# Mutating a nanobody against ribosomal protein bL25

The target was bL25, a protein of the large ribosomal subunit, from Entotheonella; the sequence may represent one domain of it.

Target sequence: MDTVTIVAQRRSETGKGPARRLRRDGKLPVVLYGRGDSAALTIETKDLQTLRQSESGANTIIDLSIQGGEPETCNAILREVQVDPVSRAMLHADFGRVALDELITVNVQLDFVNVPEDRLKLERSELTIMMYELSIECLPRSIPNVIEVDLASLGVGETLHAGSLALPEGVSLVGSADDAVASTSTPSAVEAETDEEAGAAVEE

The binder was a 115-residue nanobody (VHH), numbered sequentially rather than by an antibody scheme.

Starting binder: QVQLQESGGGLVQAGGSLRLSCAVSGITFSTAVMYWYRQAPGKQRELVAIIAPRGYTDYADSAKGRFTISRDNTKNTVYLQMDNLKPEDTAVYYCNAEEDFSEYWGQGTQVTVSS

The site on the target spanned strands bearing V31, Y33, S38, R79, E80, Q82 and H92, a loop from G34 to G36, and helical residues including R11, A19, L22 and R23.

All structures and binding effects here were computed, not measured, and may be mistaken. Each design was built on the best one so far, the incumbent, and compared with it.

## Design 1: Y59F/D100S

In the binder's CDR2, Y59 grazed target G36. In CDR3, D100 formed a salt bridge with target R23 and a backbone hydrogen bond to target R11. The Y59F/D100S variant was predicted to engage the target far less strongly than the incumbent, still the starting binder. No reliable pose emerged. Losing the salt bridge was a plausible cause, but this design could not separate the two mutations.

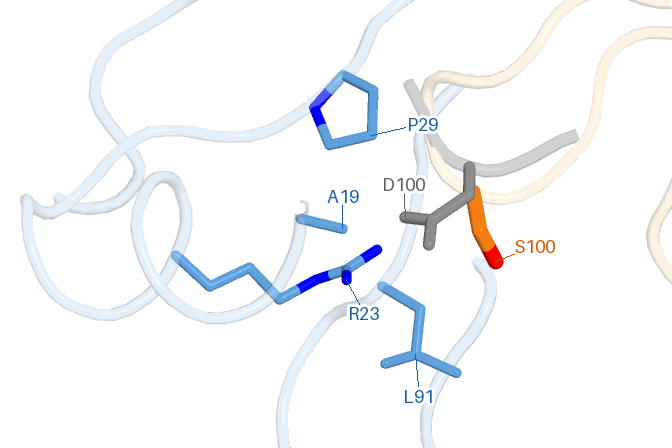
D100S overlaid on the earlier pose near target A19, R23 and P29, with the old side chain gray, the new one orange and target residues blue. These views use one predicted model apiece and draw its polar contacts as dashes; a bond that most other predictions lack is treated as absent in the text.

## Design 2: A52N/D100S

Binder A52, in CDR2, lay against target Y33, while binder D100 paired with target R23. The combination A52N/D100S greatly worsened predicted binding. The model could not place the binder with confidence, and either mutation might have been responsible.

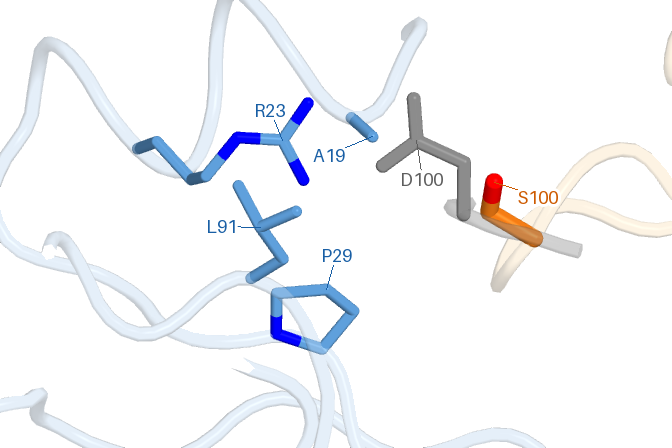
D100S near target A19, R23, P29 and L91.

## Design 3: Y56E

The ring of Y56, in the binder's CDR2, rested on target Y33 and R79. What Y56E produced was much weaker predicted binding, with no dependable pose. Glutamate might in principle have paired with R79, but it gave up a broad aromatic surface and brought negative charge near target E80.

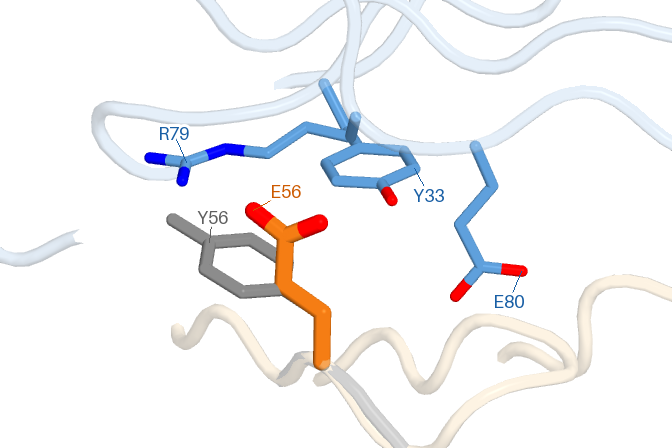
Y56E overlaid on the earlier pose beside target Y33, R79 and E80.

## Design 4: D100S

Here D100S was examined alone, at the binder position that contacted target R11 and R23. Predicted binding was diminished, and the pose was uncertain. Serine keeps a backbone capable of hydrogen bonding but has no charge, which pointed to the R23 salt bridge as the important loss.

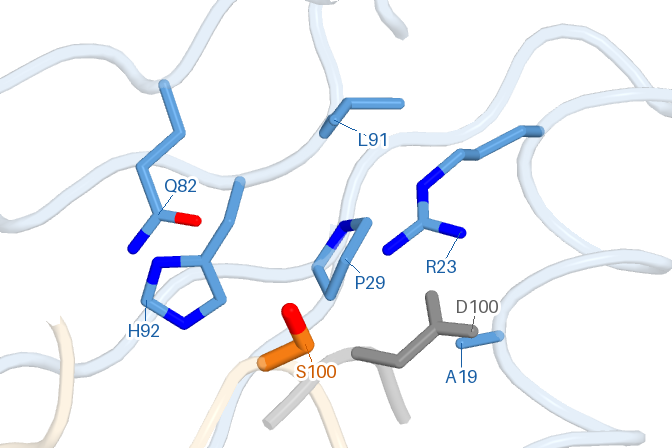
D100S with target A19, R23, P29 and H92.

## Design 5: A52N

The methyl group of binder A52 touched the ring of target Y33. The A52N variant was predicted to engage the target far less strongly than the incumbent. With no trustworthy pose, the reason was an inference: a larger, polar amide probably fitted poorly in a space suited to alanine.

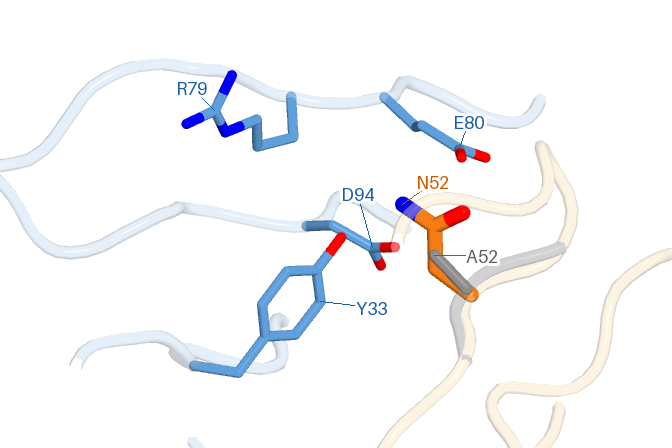
A52N overlaid on the earlier pose among target Y33, R79, E80 and D94.

## Design 6: T31S/A52T

Binder T31, in CDR1, hydrogen-bonded through its backbone to target Q82, and binder A52 met target Y33. Together, T31S/A52T sharply worsened modelled binding and left the pose unresolved. Crowding by branched threonine would have been consistent with the A52N result, although T31S could also have contributed.

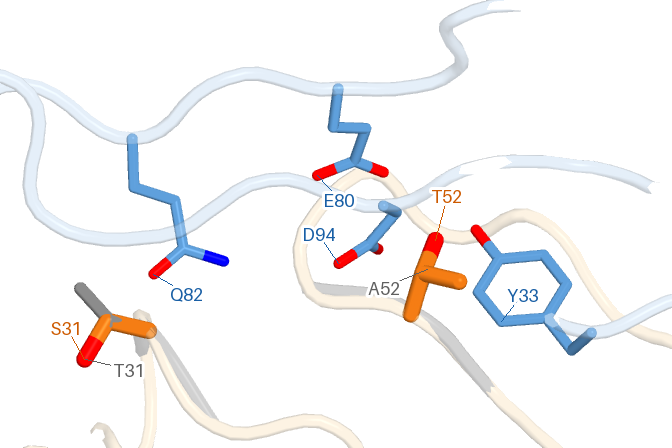
T31S/A52T overlaid on the earlier pose near target Y33, E80 and Q82.

## Design 7: D58R

Binder D58, in CDR2, lay against target G34 and hydrogen-bonded to the backbone of G34, R35 and G36. What D58R produced was far weaker computed binding, without a credible pose. A carboxylate can accept hydrogen bonds from a loop's backbone NH groups; arginine, a long, positive donor, presumably could not take over that role.

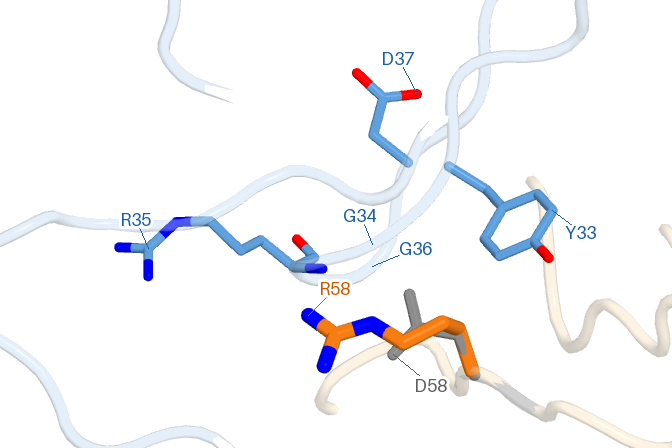
D58R overlaid on the earlier pose at target G34, R35 and G36.

## Design 8: I50V

Here I50V was examined, shortening a binder CDR2 side chain that pressed against target Y33. Predicted binding was greatly diminished, and no confident placement was found. Valine is only one carbon smaller, so hydrophobic contact with this ring seemed to depend closely on reach.

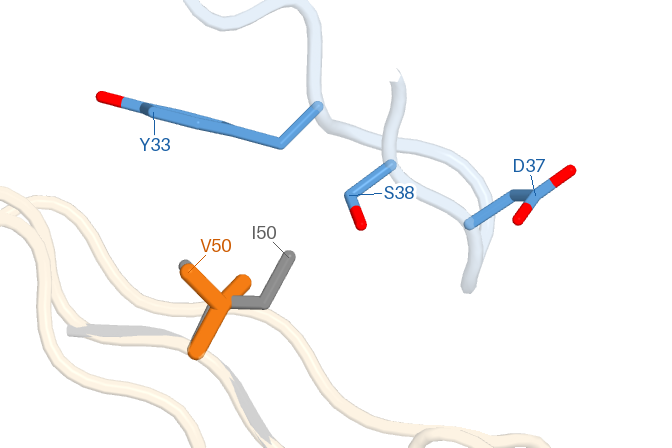
I50V overlaid on the earlier pose beside target Y33, D37 and S38.

## Design 9: D100Y

D100Y put an aromatic ring at the binder position that paired with target R23. This variant was predicted to engage the target far less strongly than the incumbent and had no reliable pose. Large tyrosine and small serine both lack negative charge, the simplest explanation for their shared direction.

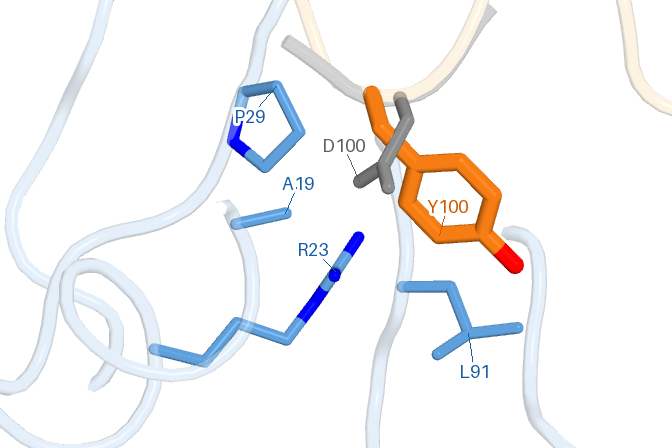
D100Y overlaid on the earlier pose near target A19, R23 and P29.

## Design 10: E98D

Binder E98, in CDR3, formed a salt bridge with target R11, touched target V31 and H92, and hydrogen-bonded to H92. Shortening it with E98D improved predicted binding, and this design became the incumbent. D98 kept the R11 salt bridge and the V31 contact but no longer reached H92. The contacts alone did not explain the gain; perhaps the less flexible acid was cheaper to hold in place.

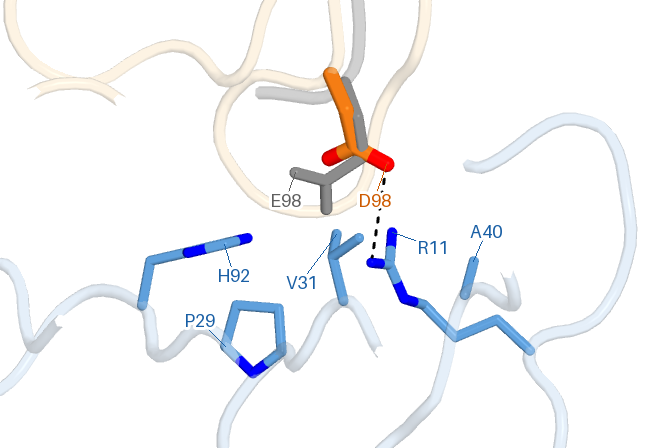
E98D with target R11, V31 and H92.

## Design 11: D100S

In the E98D incumbent, binder D100 still formed its salt bridge with target R23. What D100S produced on this background was much weaker predicted binding and an uncertain pose. The nearby acid at binder position 98 apparently could not compensate.

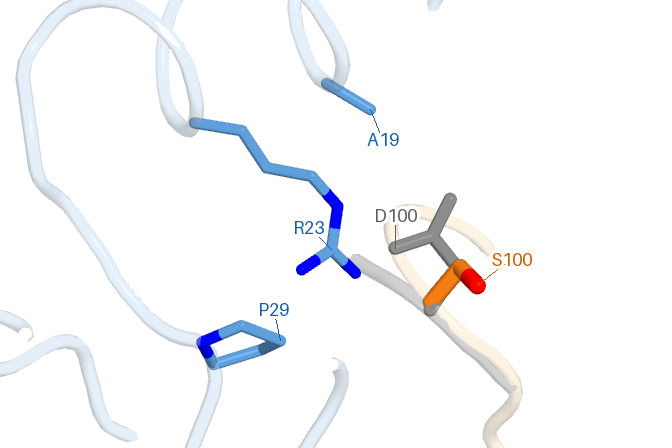
D100S overlaid on the earlier pose beside target A19, R23 and P29.

## Design 12: A52N/D100S

Here A52N/D100S was examined with binder A52 now resting on target E80 and binder D100 paired with target R23. Modelled binding was severely diminished, with no convincing pose. Each mutation had been unfavorable alone, so both probably contributed.

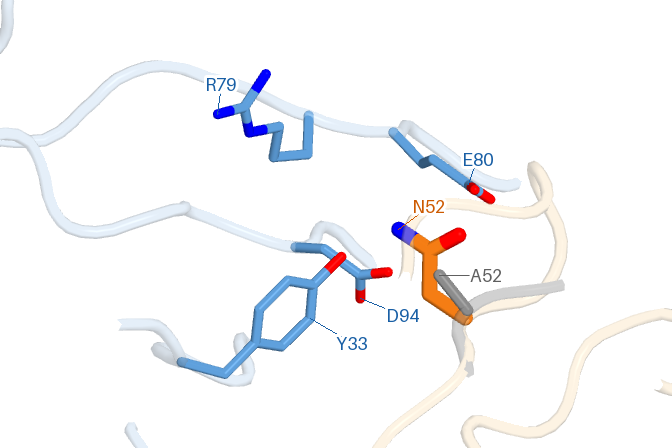
A52N overlaid on the earlier pose near target Y33, R79 and E80.

## Design 13: R54K

Binder R54, in CDR2, lay against target E80 and hydrogen-bonded to it through the binder backbone. The R54K variant was predicted to engage the target more strongly than the incumbent, and replaced it, keeping E98D. Lysine preserved both contacts and the positive charge. Its slimmer tip may have fitted more easily, but the contacts offered no explanation.

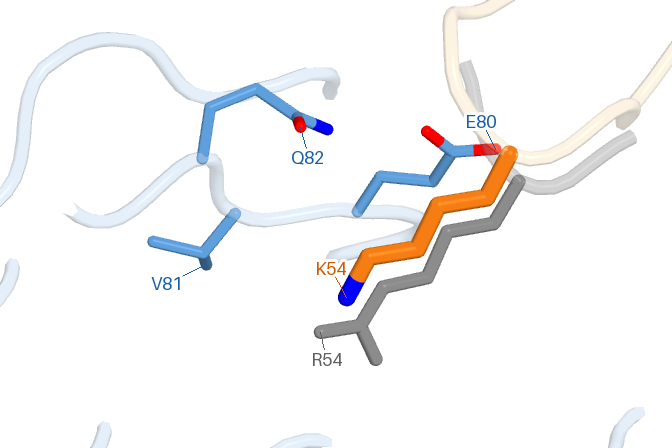
R54K beside target E80, V81 and Q82.

## Design 14: D100S

In the R54K/E98D incumbent, binder D100 remained paired with target R23. Introducing D100S greatly worsened predicted binding, and the model again found no secure pose. The apparent need for this charge had persisted through changes in both CDR2 and CDR3.

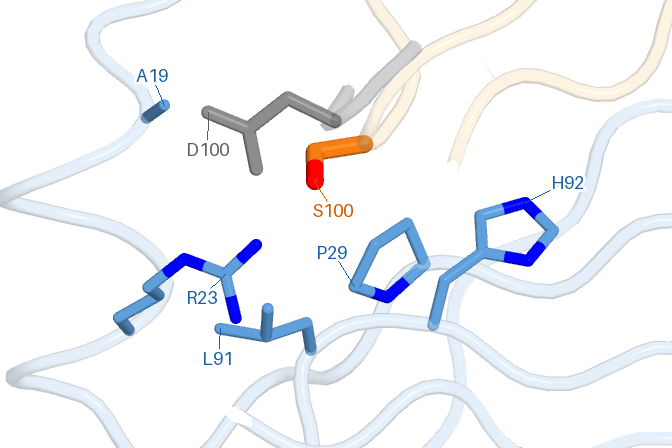
D100S overlaid on the earlier pose with target A19, R23 and P29.

## Design 15: Y35L/I50L

Binder Y35, in CDR1, rested on target S38, and binder I50 on target Y33. What Y35L/I50L produced was tighter predicted binding, and both mutations joined R54K/E98D in the incumbent. L35 only brushed S38, while L50 maintained the contact with Y33. Unlike valine, leucine retains isoleucine's volume, and its different branching may have suited the ring. Neither mutation was tested alone, so the credit belonged to the pair.

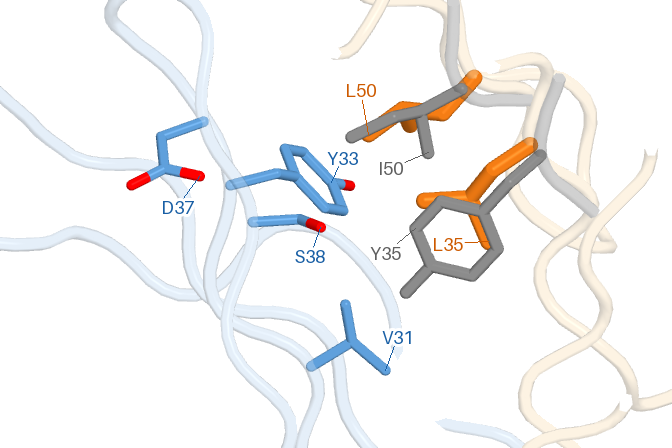
Y35L/I50L near target V31, Y33 and S38.

## Design 16: P53Y/D58E

Here P53Y/D58E was examined in the binder's CDR2, where P53 touched target Q82 and D58 hydrogen-bonded to the backbone of target G34. Predicted binding was greatly diminished.

Y53 still met Q82, but E58 lost the hydrogen bond and lay against target Y33 instead. Elsewhere, binder T31 gained a backbone hydrogen bond to target Q82, and binder V33 lost contact with target V31. The longer acid may have overshot the target loop, or removing proline may have reshaped CDR2; the two effects were not separable.

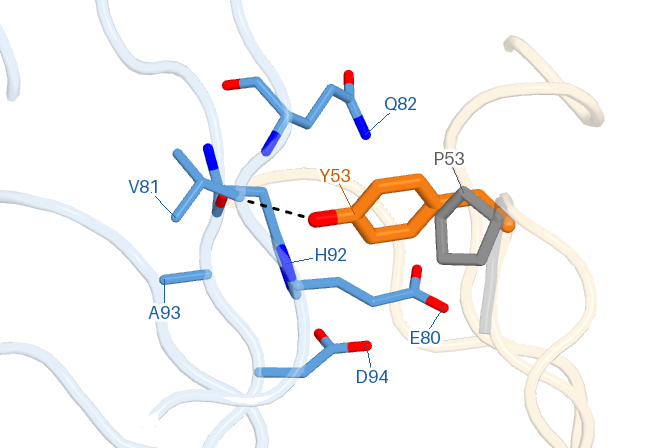
P53Y with target E80, V81, Q82 and H92.

## Design 17: S30T/G55R

Binder S30, in CDR1, skimmed target Q82, while the backbone of binder G55, in CDR2, hydrogen-bonded to target E80. The S30T/G55R variant was predicted to engage the target about as strongly as the incumbent, which was retained. T30 remained marginal to Q82. R55 lost the hydrogen bond and only grazed E80, forming no salt bridge despite the opposite charges.

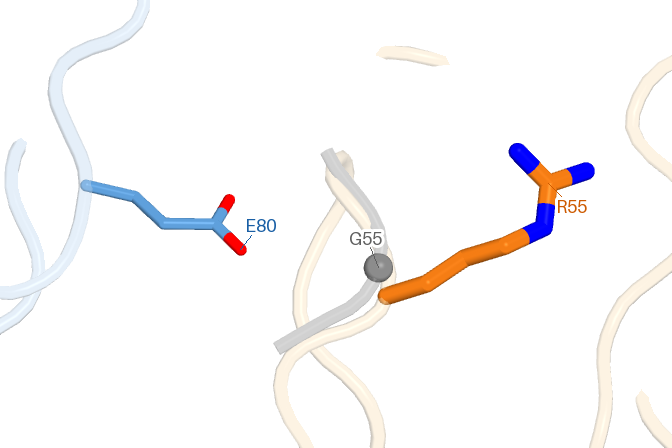
G55R beside target E80.

## The final design: Y35L/I50L/R54K/E98D

Design 15 was the best overall. It was predicted to bind far better than the starting nanobody, although confidence in its modelled interface was only moderate.

Final binder: QVQLQESGGGLVQAGGSLRLSCAVSGITFSTAVMLWYRQAPGKQRELVALIAPKGYTDYADSAKGRFTISRDNTKNTVYLQMDNLKPEDTAVYYCNADEDFSEYWGQGTQVTVSS

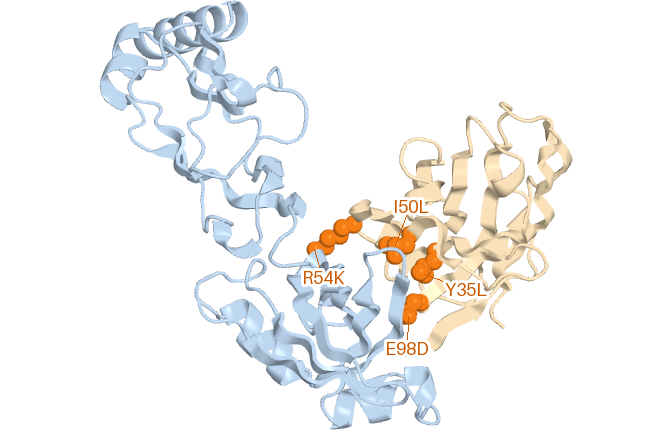
The whole final complex, with the target pale blue, the binder pale orange and side chains that differ from the start as orange spheres.

## What this target wanted from a binder

At the target's helical arginines, the predictions favored short acids in CDR3: binder D98 for target R11 and binder D100 for target R23. Beside them, binder F101 spread its ring across a patch including target A19, L22, L28 and P29, though it was never mutated.

Around target Y33, R79 and E80, the predictions favored closely fitted CDR2 side chains: leucine or isoleucine at binder position 50, small alanine at 52 and aromatic tyrosine at 56. Leucine at 50 was supported only together with leucine at 35. Lysine was preferred to arginine at binder position 54, and binder D58 supplied a short acceptor for the backbone of target G34.

The changes to avoid, by these predictions, were removing the charge at binder position 100, shrinking 50, enlarging 52, replacing the ring at 56 with an acid, and reversing the charge at 58. The gains all came from mutations that kept charge or broadly hydrophobic character while adjusting shape, but similarity alone was no guarantee, as I50V showed.